Interviewer: The target is Putative small protein, possibly just one domain of it: MDINRNLSKEPESLFYYQPGDLVILKHAELNSPIMLVQEKVTRQFKQGGKICDMFKGMKCIWFDKNNVLQEAIFSTKDLQLYK

The starting nanobody, numbered sequentially along its chain, is: EVQLVESGGGLVQAGDSLRLSCTASGRTLSAYNIAWFRQAPGKEREFVSVIISVVGRTDYADSVRGRFSISADSAKNTVYLQMNSLKPEDTAVYYCAVKEWFSLEFGKSEEDYDHWGQGTQVTVSS

The predicted pose of the binder on its target:
Amino acid sequence: MDINRNLSKEPESLFYYQPGDLVILKHAELNSPIMLVQEKVTRQFKQGGKICDMFKGMKCIWFDKNNVLQEAIFSTKDLQLYK
Amino acid sequence: EVQLVESGGGLVQAGDSLRLSCTASGRTLSAYNIAWFRQAPGKEREFVSVIISVVGRTDYADSVRGRFSISADSAKNTVYLQMNSLKPEDTAVYYCAVKEWFSLEFGKSEEDYDHWGQGTQVTVSS
């Protein structure tokens, strides 16, 4: 297909990390664990009785400082690739 | 689904301390924003304190800053509110709440939180 289309570069790639990616929190460089992306998570919400923007996030796992396995869902806007 | 259970409320005298607990089932709390709110009779539910354990950040309402301390124990899936130097004005039902999704913003409004406990009564007599 036509390579000049730039079909998937911008919002989708920034919106979704891939399973297996290593990520950290953008604003917590000294306090952020290095986390492993497991899967994408989506959800819709209501605002003023109207269905609005779908929340898009990544389920990540990591070991905390006590070596306990932790998991949480992070908004993609709060994450950055580790390396 | 996630369920939150508060405990540790009771009747105490002004100047006493109490420690509230919020224990979760259905998922771990350690990364998410977990907050305490309170509602006195006839008033709106108001923000008390919030913790974001994964980055070690906390915040407090001005009315409790210096007297209350929020902490977490990931092994017990529990968040605590240590309340010292209690005043009659602290009388309220205390609720814990958690966001469905992690956020680097604290979240100090009711609408910022998705899951709520049933509450525990704290009564401070003079």

Designer: All structures and effects here come from computed comparisons of modelled interfaces, and none is measured.

Interviewer: The first mutant changes the nanobody's serine 30 to arginine in CDR1 and tryptophan 101 to phenylalanine in CDR3. What do the old residues touch?

Designer: Nothing definite, since the starting design has no reliable placement on the target. The calculation disfavors this mutant, which is also left unplaced, so contacts offer no explanation.

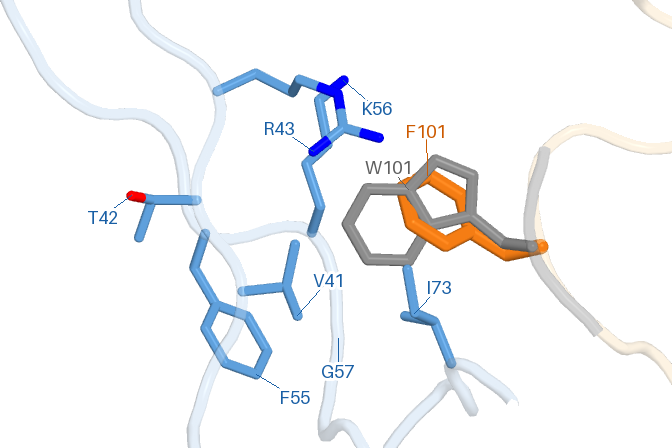
Tryptophan 101 to phenylalanine near target Lys56 and Ile73, with the old side chain gray, the new one orange and target residues blue. The close-ups each come from a single predicted structure, whose polar contacts are dashed; the text counts only contacts that most of the models share.

Interviewer: What about tyrosine 32 to valine in CDR1, with phenylalanine 102 to leucine in CDR3?

Designer: Neither has a known partner yet. This pair is disfavored too, and its position remains uncertain. We keep the starting sequence.

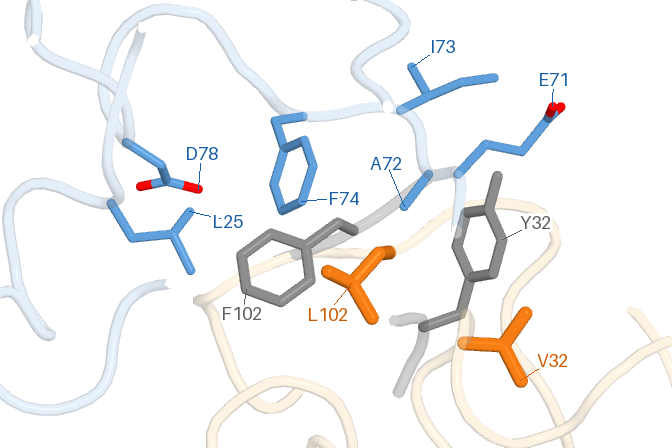
Tyrosine 32 to valine and phenylalanine 102 to leucine, with target Ala72, Ile73 and Phe74.

Interviewer: And tryptophan 101 to leucine with leucine 104 to tryptophan, both in CDR3?

Designer: Again there are no trustworthy contacts to begin with. The calculation favors the mutant, and it becomes the working design. It settles onto the target, with Leu101 against target Ile73 and Trp104 against target Leu25 and His27. Moving the bulky ring along the loop may fit these hydrophobic surfaces better, though neither mutation can be credited alone.

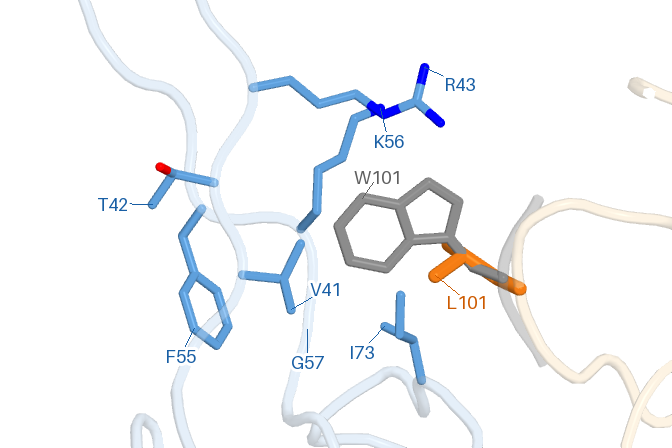
Tryptophan 101 to leucine, with target Lys56 and Ile73.

Interviewer: Staying in CDR3, how about glutamate 100 to phenylalanine and phenylalanine 102 to asparagine?

Designer: Glu100 forms a salt bridge with target Arg43. Phe102 rests on target Leu25 and Phe74, and pairs its backbone with that of target Ile73. The mutant is disfavored, and its placement becomes unreliable. Losing both a charge pair and hydrophobic packing is a plausible cause.

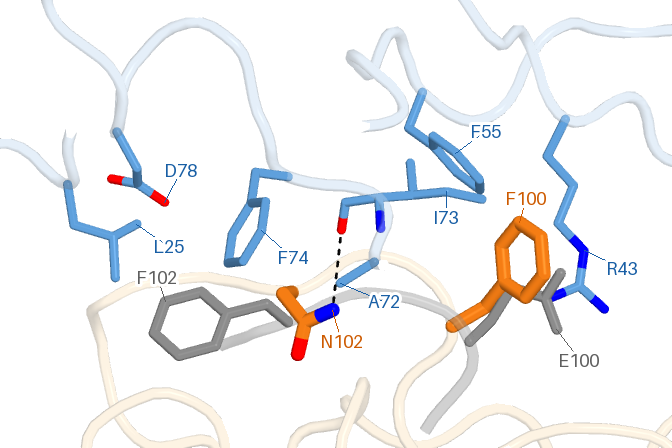
Glutamate 100 to phenylalanine and phenylalanine 102 to asparagine, with target Arg43, Leu25 and Phe74.

Interviewer: Suppose we change phenylalanine 102 to isoleucine and glutamate 105 to aspartate.

Designer: Phe102 has those same contacts, while Glu105, also in CDR3, has no consistent partner. This is favored, and both mutations carry forward. The nanobody shifts, giving up CDR1 contacts with target Trp62, Glu71 and Ala72. Ile102 packs against target Phe74 and makes backbone hydrogen bonds with target Ile73 and Ser75, while Asp105 forms a salt bridge with target Lys77. Isoleucine's preference for an extended backbone may suit pairing with the target strand, and the shorter acid may hold its charge in a better place.

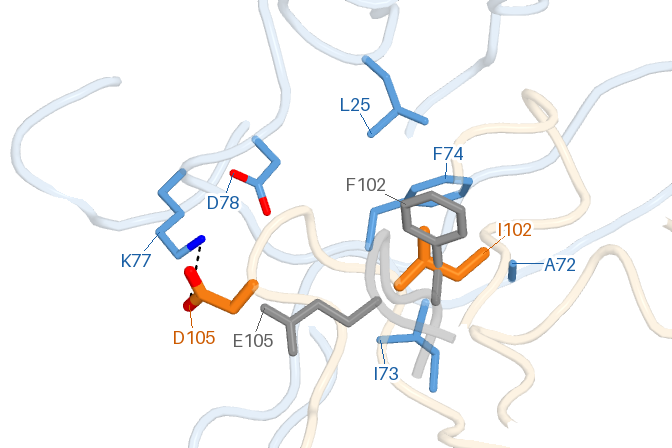
Phenylalanine 102 to isoleucine and glutamate 105 to aspartate, with target Ile73, Phe74 and Lys77.

Interviewer: What follows from valine 54 to isoleucine in CDR2, with tryptophan 104 to leucine?

Designer: Val54 sits against target Pro33 and Trp62. Trp104 lies on target Leu25 and Asp78, and hydrogen bonds to Asp78 and the backbone of target Lys26. The calculation disfavors the pair. Ile54 also reaches target Leu25 and Phe74, but Leu104 loses the bond to Lys26. Leucine lacks the ring's hydrogen bond donor, which may matter, though Ile54 could share the blame.

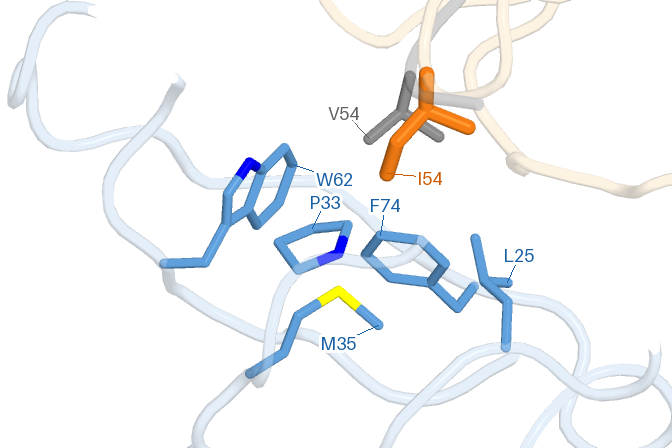
Valine 54 to isoleucine, with target Leu25, Pro33, Trp62 and Phe74.

Interviewer: And valine 55 to proline in CDR2, with aspartate 105 to valine?

Designer: Val55 touches target Asn31, and Asp105 pairs with target Lys77. This is strongly disfavored, with no dependable pose. Valine cannot make the salt bridge, and proline may distort CDR2.

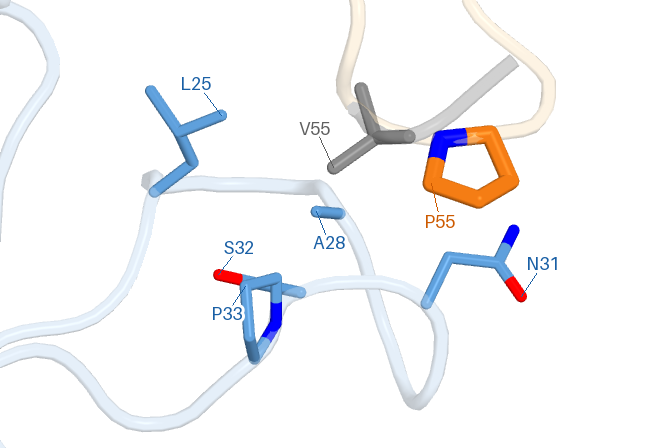
Valine 55 to proline, overlaid on the earlier design's pose, with target Asn31 and Pro33.

Interviewer: What does glutamate 100 to aspartate do alone?

Designer: In the working design, Glu100 only grazes target Ile73. The calculation strongly disfavors the change, and the model no longer places the nanobody reliably. So faint a contact doesn't explain that.

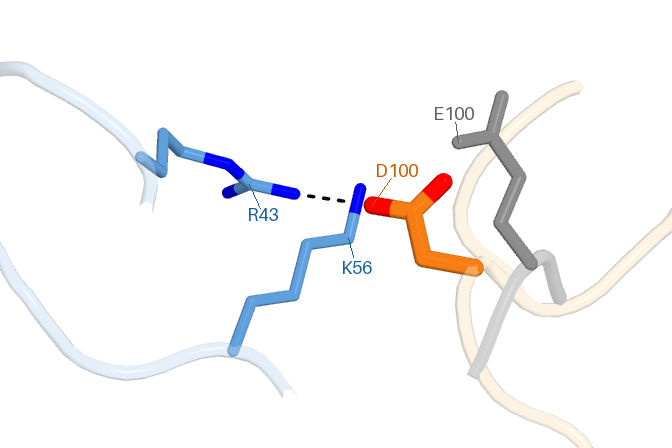
Glutamate 100 to aspartate, with target Arg43 and Lys56.

Interviewer: How about serine 30 to tyrosine with isoleucine 102 to valine?

Designer: Ser30 hydrogen bonds to target Gln70, and Ile102 pairs with the target strand beside Phe74. The mutant is disfavored. Val102 keeps those contacts, but Tyr30 merely brushes Gln70, and the nanobody's Thr28 loses its own bond to it. New CDR1 packing on target Trp62 and Ala72 apparently fails to compensate, though the smaller valine may also contribute.

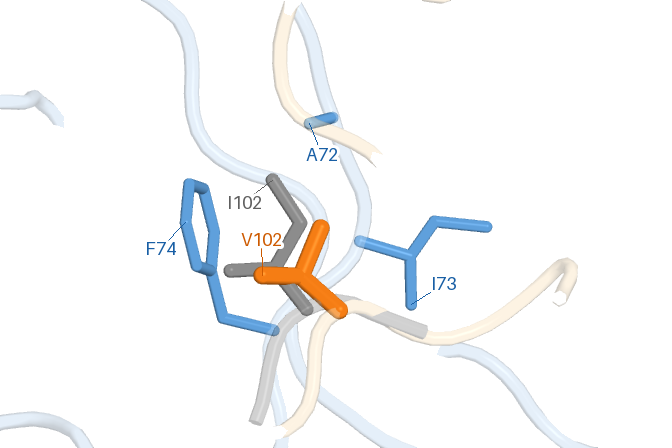
Isoleucine 102 to valine, with target Ala72, Ile73 and Phe74.

Interviewer: Take valine 54 to isoleucine with isoleucine 102 to serine.

Designer: Val54 contacts target Pro33 and Trp62, and Ile102 covers target Phe74. The result is heavily disfavored, leaving the pose uncertain. Serine is probably too small and polar for that aromatic surface, but its effect isn't isolated.

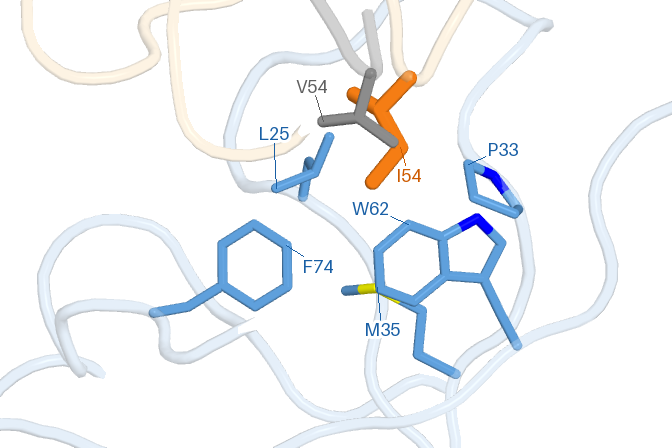
Valine 54 to isoleucine, with target Pro33, Trp62 and Phe74.

Interviewer: And valine 54 to isoleucine with aspartate 105 to asparagine?

Designer: Val54 has the same partners, and Asp105 bridges to target Lys77. The calculation strongly disfavors this too, and finds no convincing placement. Asparagine keeps the shape but drops the charge, suggesting that the charge matters, although Ile54 remains a suspect.

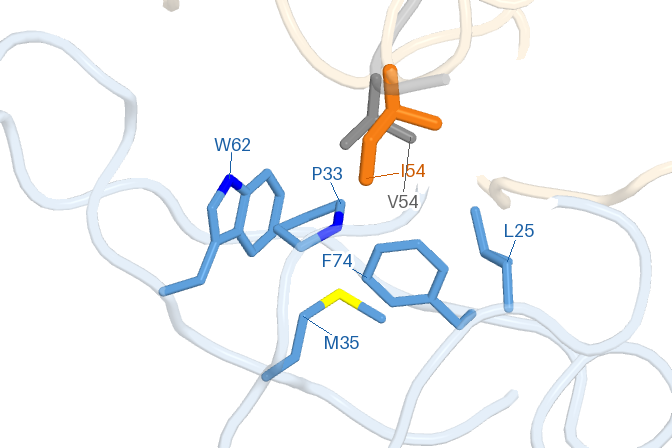
Valine 54 to isoleucine, with target Leu25, Pro33 and Trp62.

Interviewer: What if aspartate 105 to asparagine comes with tryptophan 104 to valine?

Designer: Together these residues contact target Leu25, Lys26, Lys77 and Asp78. The mutant is strongly disfavored and has no settled pose. Every mutant that neutralizes Asp105 fares this way, which points to the salt bridge, though each carries another mutation.

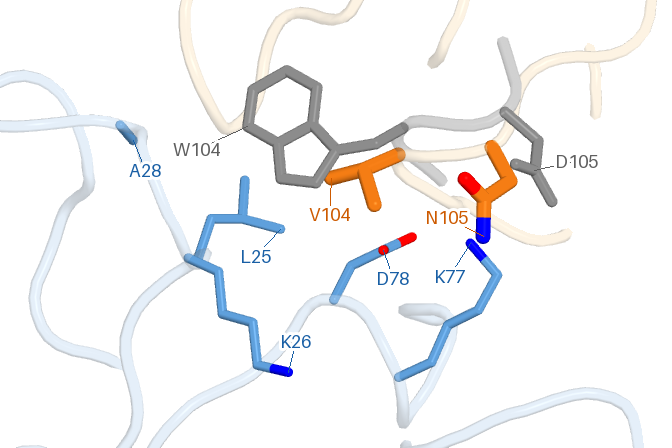
Tryptophan 104 to valine and aspartate 105 to asparagine, overlaid on the earlier design's pose, with target Leu25, Lys77 and Asp78.

Interviewer: What about valine 55 to methionine alone?

Designer: Val55 leans on target Asn31. The calculation favors methionine, which joins the working design. Met55 packs against target Leu25 and Asp78, while Trp104 leaves those surfaces and its Lys26 bond to rest on target His27. Val54 gains target Phe74. The long, flexible side chain seems to reach a patch that valine cannot.

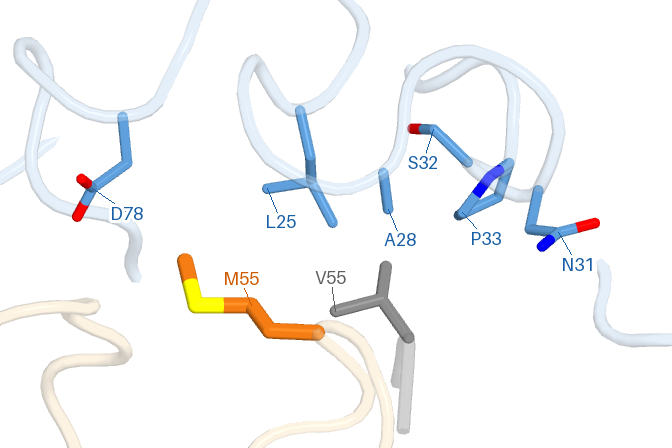
Valine 55 to methionine, with target Leu25, Asn31 and Asp78.

Interviewer: And reverting isoleucine 102 to phenylalanine?

Designer: Ile102 still lies on target Phe74, its backbone paired with target Ile73 and Ser75. The reversal is strongly disfavored, and the pose becomes unreliable. An earlier working design accommodates phenylalanine, so the shifted, rearranged interface may simply lack room for it.

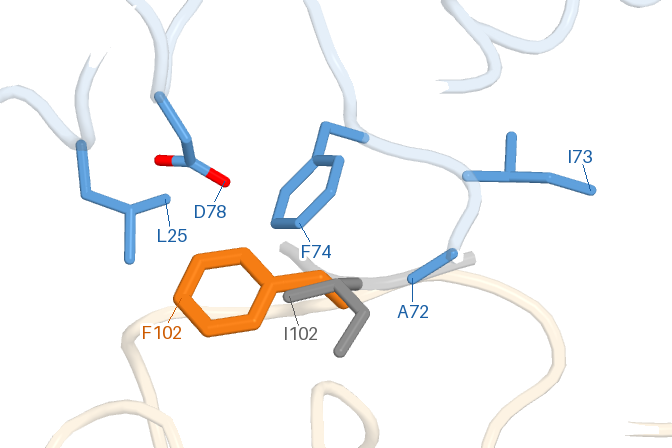
Isoleucine 102 to phenylalanine, with target Leu25, Ile73 and Phe74.

Interviewer: How does isoleucine 102 to threonine fare with serine 103 to asparagine?

Designer: Ile102 has those same contacts, and its neighbor Ser103 skims target Ser75, Lys77 and Asp78. The calculation heavily disfavors the pair, giving no trustworthy pose. Threonine keeps the branching but puts a hydroxyl by target Phe74, and asparagine may crowd the loop. Either could be responsible.

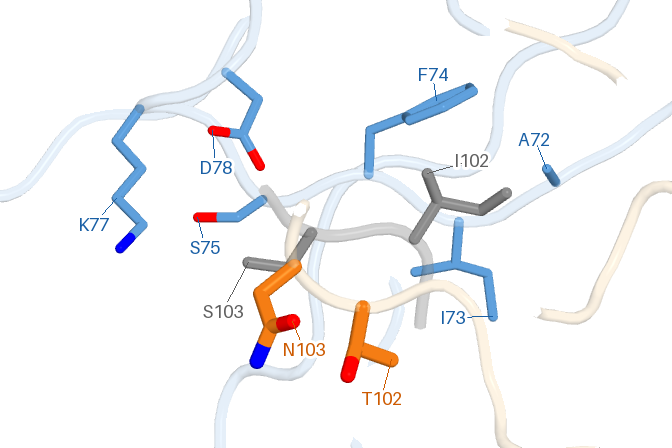
Isoleucine 102 to threonine and serine 103 to asparagine, with target Phe74, Ser75, Lys77 and Asp78.

Interviewer: What about threonine 28 to serine in CDR1, with glutamate 100 to aspartate?

Designer: Thr28 hydrogen bonds to target Gln70, and Glu100 now forms a salt bridge with target Arg43. This mutant is favored, and both mutations are kept. Ser28 retains its bond, though Ser30 loses its own to Gln70. Asp100 engages target Lys56 through a salt bridge and a backbone hydrogen bond. The same aspartate is strongly disfavored without Met55 and Ser28, so its value appears to depend on context.

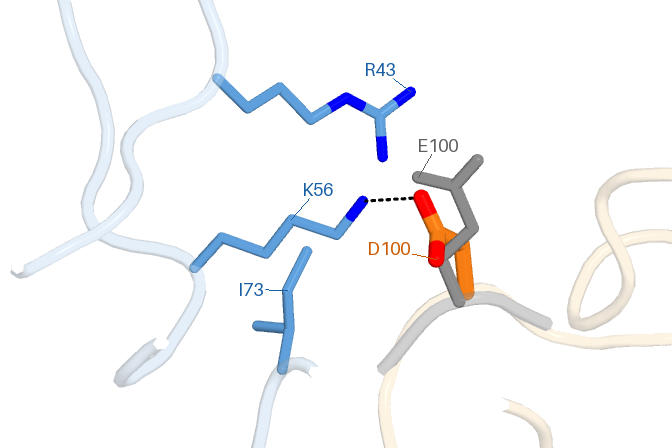
Glutamate 100 to aspartate, with target Arg43, Lys56 and Ile73.

Interviewer: Which design comes out best overall?

Designer: That one, which is strongly favored over the start and has a confidently predicted interface: EVQLVESGGGLVQAGDSLRLSCTASGRSLSAYNIAWFRQAPGKEREFVSVIISVMGRTDYADSVRGRFSISADSAKNTVYLQMNSLKPEDTAVYYCAVKDLISWDFGKSEEDYDHWGQGTQVTVSS

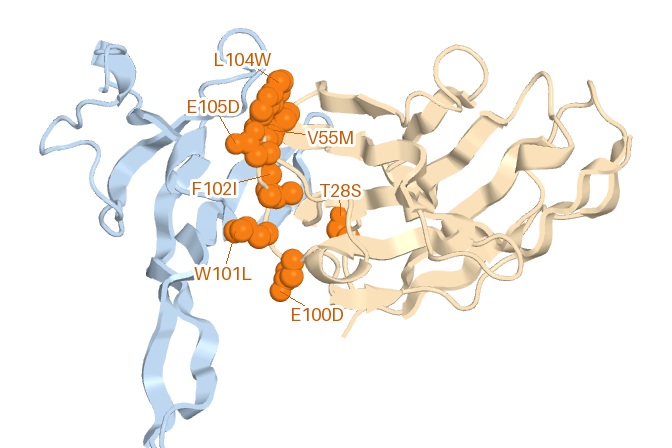
The final complex, with the target pale blue, the nanobody pale orange and the side chains that differ from the start as orange spheres.

Interviewer: So what does this target want from a binder?

Designer: The predictions favor a CDR3 whose backbone pairs with target Ile73 and Ser75, with Leu101 and Ile102 covering target Phe74. Short acids flank them, Asp100 facing target Lys56 and Asp105 facing target Lys77, while Trp104 rests on target His27. In CDR2, compact Val54 meets target Pro33 and Trp62, and longer Met55 reaches target Leu25. Small polar residues at 28 and 30 suit target Gln70.

The predictions argue against neutralizing 105, putting a polar residue at 102, or restoring its ring in this arrangement. Mutants that shrink 104 or enlarge 30 or 54 are also disfavored, though most of these warnings rest on paired mutations.